# Designing a minibinder for a bacterial DUF402 domain-containing protein

Target sequence: MTHPIATAADWKNAPLPARHVALKLDFWLDAVDSACVRRGLIPLEMEDKWFLYCAGNTLYLHRSWTGLCIARVHFVPDGEGLRAVSAEVNRDPEQYAGTDDAADVALIEGMVRGLGASQQYRAARLAREHGWLTITPPE

Starting binder sequence: MSRVERLEKEIEKTLKELIKALETIKNKILSEEEVEKIKKEILKLLKKKNYEKVKKIAEKVDKKVKNIPLIDHLVQMFKIYAELEKLAKKEEKQ

Modelled complex:
Amino acid sequence: MTHPIATAADWKNAPLPARHVALKLDFWLDAVDSACVRRGLIPLEMEDKWFLYCAGNTLYLHRSWTGLCIARVHFVPDGEGLRAVSAEVNRDPEQYAGTDDAADVALIEGMVRGLGASQQYRAARLAREHGWLTITPPE
Amino acid sequence: MSRVERLEKEIEKTLKELIKALETIKNKILSEEEVEKIKKEILKLLKKKNYEKVKKIAEKVDKKVKNIPLIDHLVQMFKIYAELEKLAKKEEKQ
Repeated sequence: MTHPIATAADWKNAPLPARHVALKLDFWLDAVDSACVRRGLIPLEMEDKWFLYCAGNTLYLHRSWTGLCIARVHFVPDGEGLRAVSAEVNRDPEQYAGTDDAADVALIEGMVRGLGASQQYRAARLAREHGWLTITPPE
Repeated sequence: MSRVERLEKEIEKTLKELIKALETIKNKILSEEEVEKIKKEILKLLKKKNYEKVKKIAEKVDKKVKNIPLIDHLVQMFKIYAELEKLAKKEEKQ
């Protein structure tokens, strides 16, 4: 049993606002972590604060409660994996309080590298609570 | 490397990231004294490599710090890694 593949239809999601900044990224993901990027993350509980989905080679990061887009992260193929090369990060103070580029880079890399564990945890929780009444990942 | 060992490395990395994040909110949201106290607890866990108390640190930070996305993420990952480690240890005993 695995976490279902997230799409834009799975949760509320607002567009990234006009007020944003472009950040440079340079980190690599192996094939396993790259598959996790393509799978994304769907909220299951109130404590699940993030909705992430991948479209093309771009991962969109949304706060789950509001649907606000905090960032979109651009990847390119690199070997059997993906390399994060840039992101646009929300700078509208009515939507997102962050103003520190280094903190946003840390958030992005941390969230991306944590996707596998988050997906495993959600899959295990669904199996425990619902007897594997979870959504099967699409082929 | 075993799954437990991999998870413990992730917990260690996450604890180090939390130390960095606490520095960014020092004297803004938490006093210097509060930050240093939490950092000491984290450093003790890293030194002993005993991560049973990771959840308690996560809960303490969560109560004191609200709506900071990086810290929210780190707190959530602590809880996730702790649960996954329990499951992995149970599987290794089988």

All structures and outcomes here are computed predictions, and none has been checked by experiment.

## Trial 1: I80W

What happens when tryptophan replaces Ile80 in the binder's fourth helix?

Result: The replacement is predicted to impair binding severely, so the starting design remains the current lead. Ile80 rests against target Ala117, Ser118 and Tyr121, whereas the variant has no reliable pose. The indole ring is probably too bulky here.

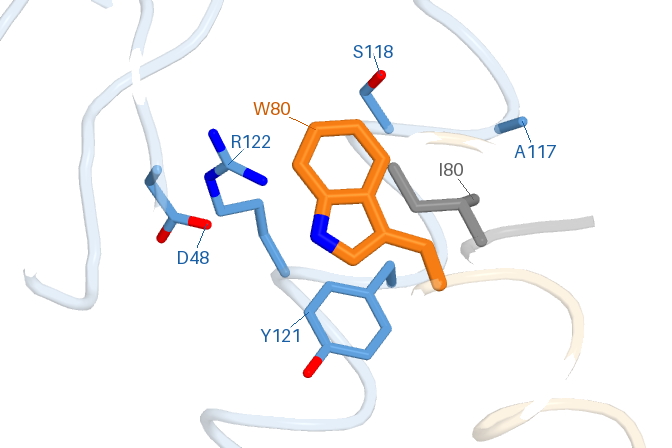
I80W near target Ala117, Ser118 and Tyr121, with the old side chain gray, the new one orange and target residues blue. In every panel, a dashed line is a polar contact in that particular model; the text goes by what most predictions agree on, which may be fewer bonds.

## Trial 2: R3G and P69Q

How does the binder fare with glycine at position 3 and glutamine at 69?

Result: The pair is computed to be highly unfavorable and is dropped. Binder Arg3 hydrogen-bonds to target Gln120, and binder Pro69 lies against target Trp50 and Tyr96. Losing that bond or putting an amide beside those rings could explain why the variant cannot be placed confidently.

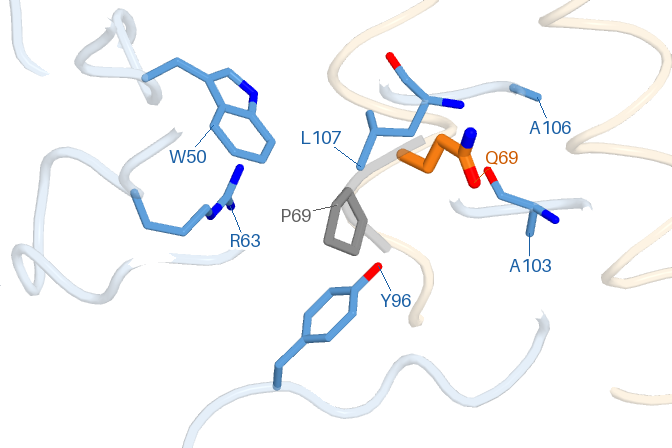
P69Q, overlaid on the earlier pose, near target Trp50, Tyr96 and Leu107.

## Trial 3: L7Y and L87M

What if two binder leucines, in the first and fourth helices, become tyrosine and methionine?

Result: This is predicted to improve binding and becomes the current lead. Binder Leu7 has no consistent contact, but Tyr7 hydrogen-bonds to target Gln120. Binder Leu87 only grazes target Ala124, while the flexible Met87 packs against both Ala124 and Tyr121. Binder Pro69 also gains target Leu107. Either replacement may contribute.

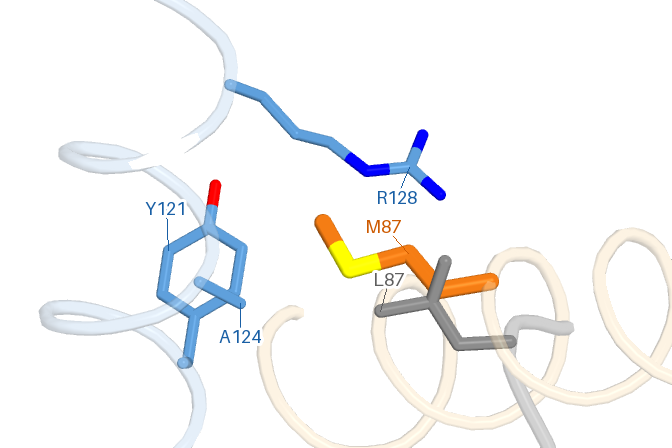
L87M beside target Tyr121, Ala124 and Arg128.

## Trial 4: I80L and M87A

What comes of leucine at binder position 80 with alanine at 87?

Result: Strong damage is predicted, and the current lead stays. No dependable pose emerges. Both original residues touch target Tyr121, so reshaping one and shortening the other may strip support from that ring.

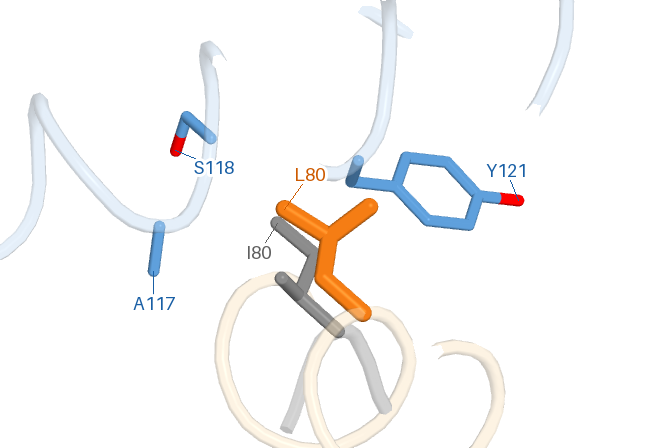
I80L beside target Ala117, Ser118 and Tyr121.

## Trial 5: H73Y and E83S

How do tyrosine at 73 and serine at 83 affect the binder's fourth helix?

Result: They are computed to be unfavorable and are not kept. Like His73, binder Tyr73 touches target Leu107, Gly110 and Met111 and hydrogen-bonds to the Gly110 backbone, and it adds a bond to the Met111 backbone. Binder Ser83 keeps Glu83's contact with target Tyr121. However, binder Pro69 loses target Leu107, perhaps because the larger ring nudges the helix.

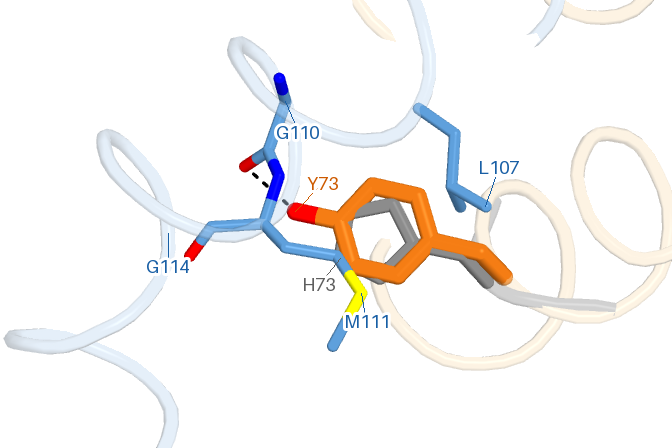
H73Y beside target Leu107, Gly110, Met111 and Gly114.

## Trial 6: I80L and L84I

What follows when binder Ile80 and Leu84 trade side chains?

Result: The swap is predicted to impair binding sharply and is discarded. The pose shifts: binder position 80 loses target Ala117, and binder positions 84 and 87 both lose target Tyr121. Since leucine and isoleucine are isomers, branching appears to matter as well as hydrophobicity.

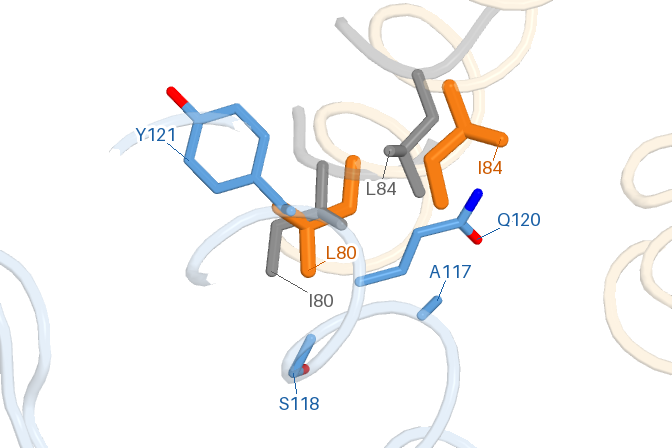
I80L and L84I against target Ala117, Ser118, Gln120 and Tyr121.

## Trial 7: H73N

What does asparagine do in place of binder His73?

Result: It is predicted to be advantageous and joins the current lead. Asn73 keeps only target Leu107, giving up Gly110, Met111 and the backbone hydrogen bond, while binder Leu70 gains target Ala103. A smaller side chain may let the helix settle better, consistent with the setback for the Tyr73 variant.

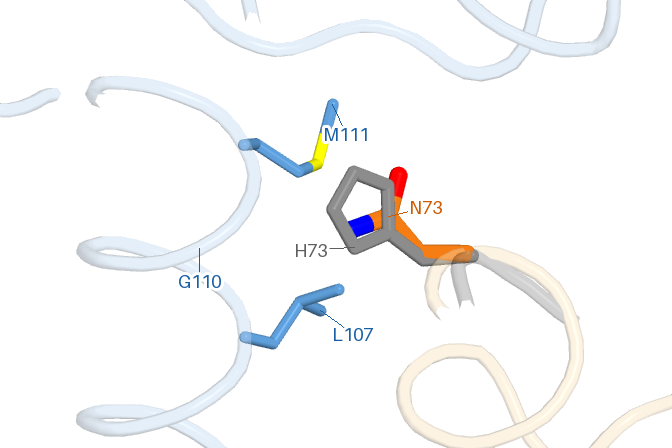
H73N beside target Leu107, Gly110 and Met111.

## Trial 8: L43E and Q76K

What is the effect of glutamate at binder position 43, in the second helix, plus lysine at 76?

Result: The effect is computed to be very unfavorable, leaving the current lead unchanged. Binder Leu43 has no regular target contact, and binder Gln76 merely brushes target Glu47 and Asp48. Lysine might seem suited to those acids, yet the pose becomes uncertain. Nearby target Lys49 could repel it, or Glu43 could disturb the binder's fold.

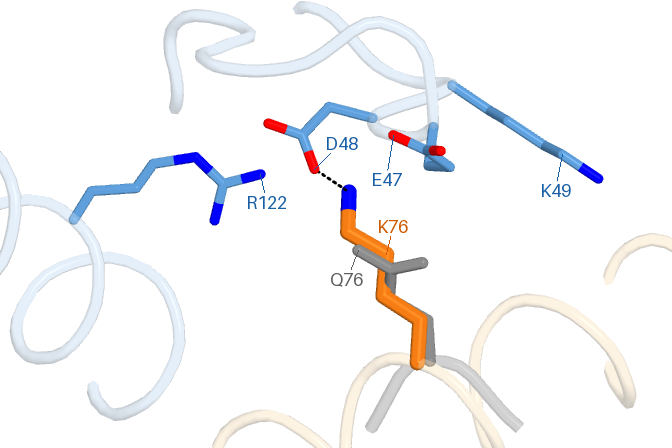
Q76K near target Glu47, Asp48, Lys49 and Arg122.

## Trial 9: I68V and Q76K

How does Lys76 fare alongside valine at binder loop position 68?

Result: A large loss of binding is predicted, and neither replacement is retained. Binder Ile68 makes no lasting target contact, but again no trustworthy pose appears. Suspicion falls on the shared Lys76, although it is never tested alone.

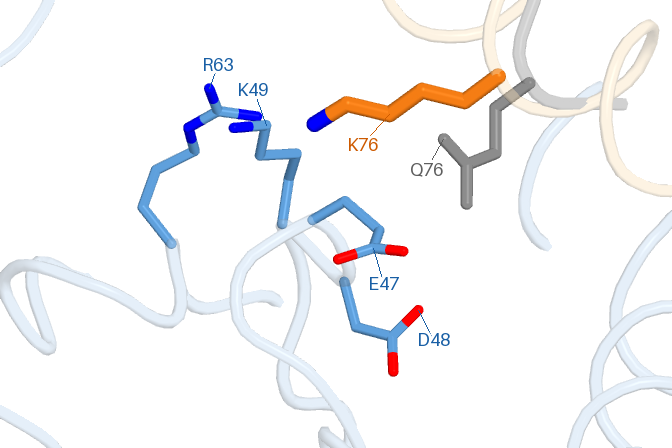
Q76K, overlaid on the earlier pose, near target Glu47, Asp48, Lys49 and Arg63.

## Trial 10: L70Y and M77L

What if binder Leu70 becomes tyrosine and Met77 becomes leucine?

Result: The combination is predicted to be very damaging and is set aside. Binder Tyr70 keeps target Ala106 and Leu107 but loses Ala103, and binder Pro69 loses target Leu107. Binder Leu77 touches target Gly114 just as methionine does. The ring may fit this patch poorly, though Leu77 could share the blame.

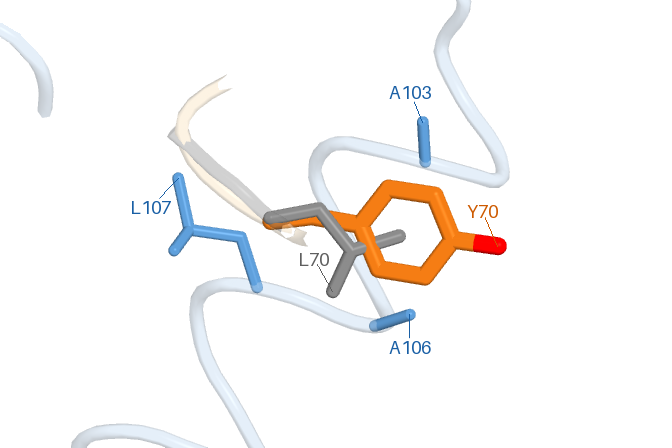
L70Y beside target Ala103, Ala106 and Leu107.

## Trial 11: P69A and A82L

How does the binder respond to alanine at 69 and leucine at 82?

Result: The pair is computed to be favorable and enters the current lead. Binder Ala69 preserves proline's contact with target Leu107, and binder Asp72 now packs against target Lys49. Binder position 82 has no persistent contact before or after. Either replacement might subtly adjust the helix, but their contributions cannot be separated.

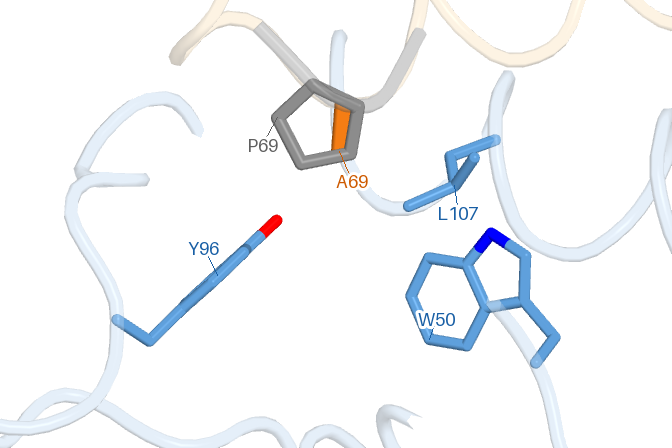
P69A near target Trp50, Tyr96 and Leu107.

## Trial 12: A69F and Y81F

What do phenylalanines at binder positions 69 and 81 bring?

Result: They are predicted to be tolerated, with little net change, so the current lead stands. Binder Phe69 reaches beyond target Leu107 to target Trp50, Arg63, Ile70 and Tyr96, while binder Phe81 retains target Ala117. Binder Asp72 loses its packing against target Lys49, which may offset the added contacts.

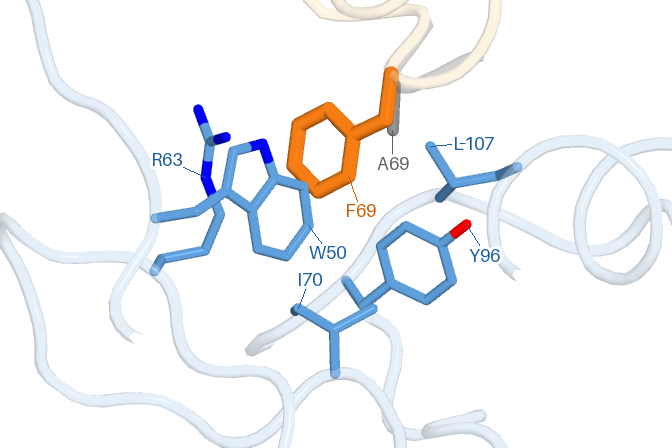
A69F among target Trp50, Arg63, Ile70, Tyr96 and Leu107.

## Trial 13: L84Y and M87L

What happens with tyrosine at binder position 84 and leucine restored at 87?

Result: Binding is predicted to be badly impaired, and the pair is rejected. In the current lead, Leu84 nestles against target Ala117, Gln120 and Tyr121; the variant lacks a credible pose. Because the starting design accommodates Leu87, crowding by Tyr84 is the likelier cause.

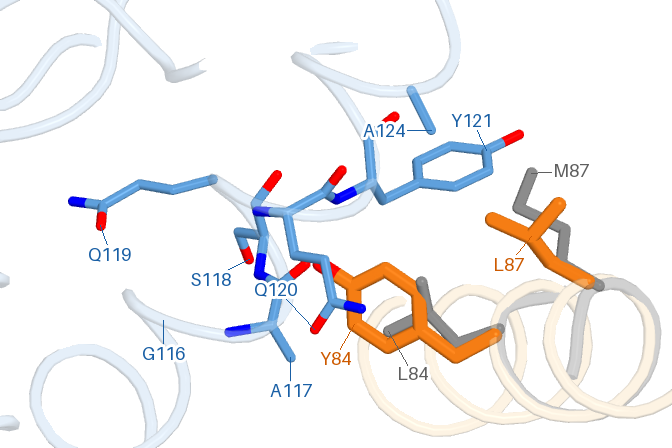
L84Y and M87L, overlaid on the earlier pose, near target Ala117, Gln120, Tyr121 and Ala124.

## Trial 14: E83I and L84G

How do isoleucine and glycine perform at binder positions 83 and 84?

Result: They are computed to be strongly unfavorable and go no further. Binder Glu83 and Leu84 both touch target Tyr121, and without them the pose is unresolved. Glycine removes a hydrophobic side chain and tends to loosen helices, while isoleucine may also fit poorly.

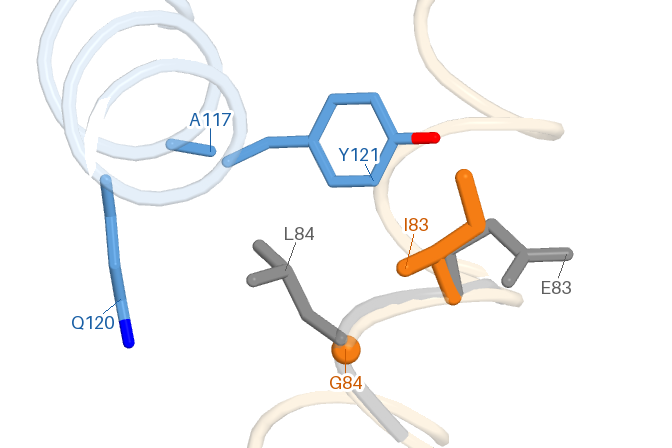
L84G and E83I, overlaid on the earlier pose, near target Ala117, Gln120 and Tyr121.

## Trial 15: A69D and L84Q

What comes of aspartate at binder position 69 with glutamine at 84?

Result: Severe damage is predicted, so the current lead holds. The variant has no convincing placement. Both replacements put polar groups where nonpolar side chains meet the target, at Leu107 and around Ala117 and Tyr121, and burying such groups is probably costly.

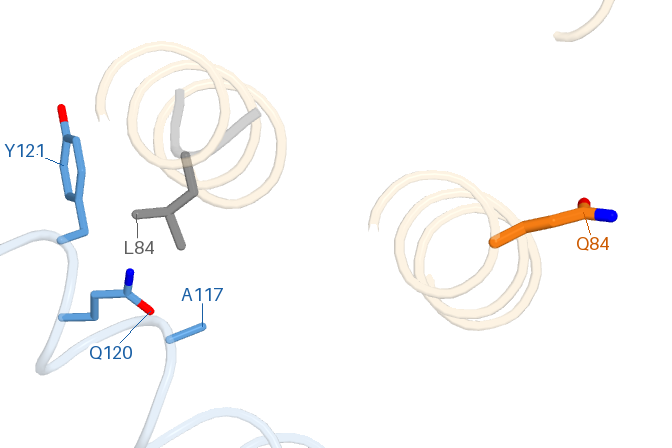
L84Q, overlaid on the earlier pose, beside target Ala117, Gln120 and Tyr121.

## Trial 16: M77L and L84Q

What if binder Gln84 is paired with leucine at 77?

Result: This is computed to be deeply unfavorable and is not adopted. The pose is again uncertain. Gln84 may disrupt packing around target Tyr121, but binder Leu77, replacing the methionine against target Gly114, also appears in the poorly performing trial 10.

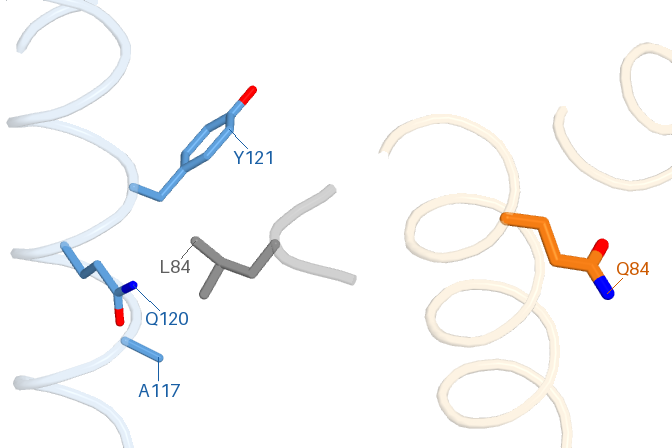
L84Q, overlaid on the earlier pose, near target Ala117, Gln120 and Tyr121.

## Trial 17: Y7L and M87E

How does the binder fare with leucine back at 7 and glutamate at 87?

Result: The pair is predicted to impair binding greatly and is abandoned. No reliable pose remains. Leucine cannot make Tyr7's hydrogen bond to target Gln120, and glutamate brings charge to where Met87 covers target Tyr121 and Ala124. Both may hurt.

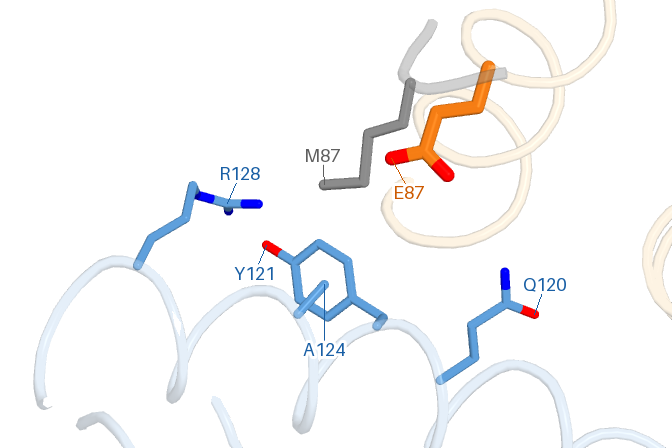
M87E near target Gln120, Tyr121, Ala124 and Arg128.

## Trial 18: Y7T

What does threonine do in place of binder Tyr7?

Result: It is predicted to be highly damaging, and Tyr7 stays. The variant cannot be positioned with confidence. Threonine has a hydroxyl but is probably too short to reach target Gln120. Since the starting design manages with Leu7, lost bulk or poorer helix stability may also matter.

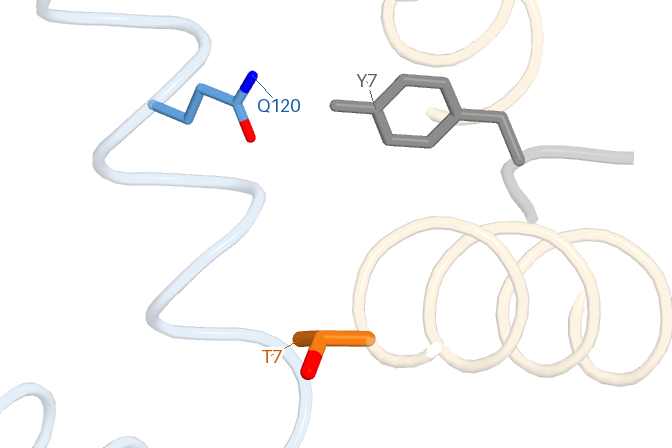
Y7T, overlaid on the earlier pose, near target Gln120.

## What this target wants from a binder

The best design comes from trial 11 and carries L7Y, P69A, H73N, A82L and L87M. It has a confidently modelled interface and is predicted to bind far better than the starting design.

Final binder sequence: MSRVERYEKEIEKTLKELIKALETIKNKILSEEEVEKIKKEILKLLKKKNYEKVKKIAEKVDKKVKNIALIDNLVQMFKIYLELEKMAKKEEKQ

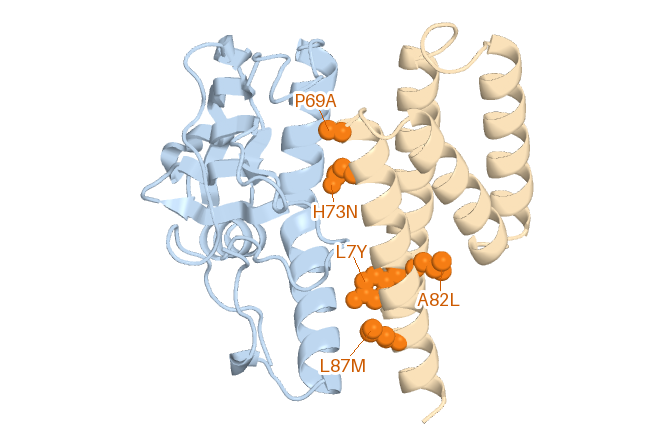
The final complex, with the target pale blue, the binder pale orange and side chains that differ from the start as orange spheres.

The predictions favor a binder helix with closely fitting nonpolar side chains along the target's helical surface. Binder Ile80, Leu84 and Met87 gather around target Tyr121, supported by binder Glu83, while binder Met77 and Tyr81 cover target Gly114 and Ala117. From the first helix, long, hydrogen-bonding Tyr7 reaches target Gln120.

Around target Leu107, they favor leucine at binder position 70, compact asparagine at 73 and a nonpolar residue at 69, where alanine suffices. Binder Asp72 supplies a salt bridge to target Lys49.

The predictions disfavor tryptophan at binder position 80 and threonine at 7. Evidence from paired replacements also cautions against tyrosine at 70 or 73, lysine at 76, leucine at 77 or 80, polar residues at 69, alanine or glutamate at 87, and every tested alternative to Leu84. Overall, fit appears to matter more than adding contacts.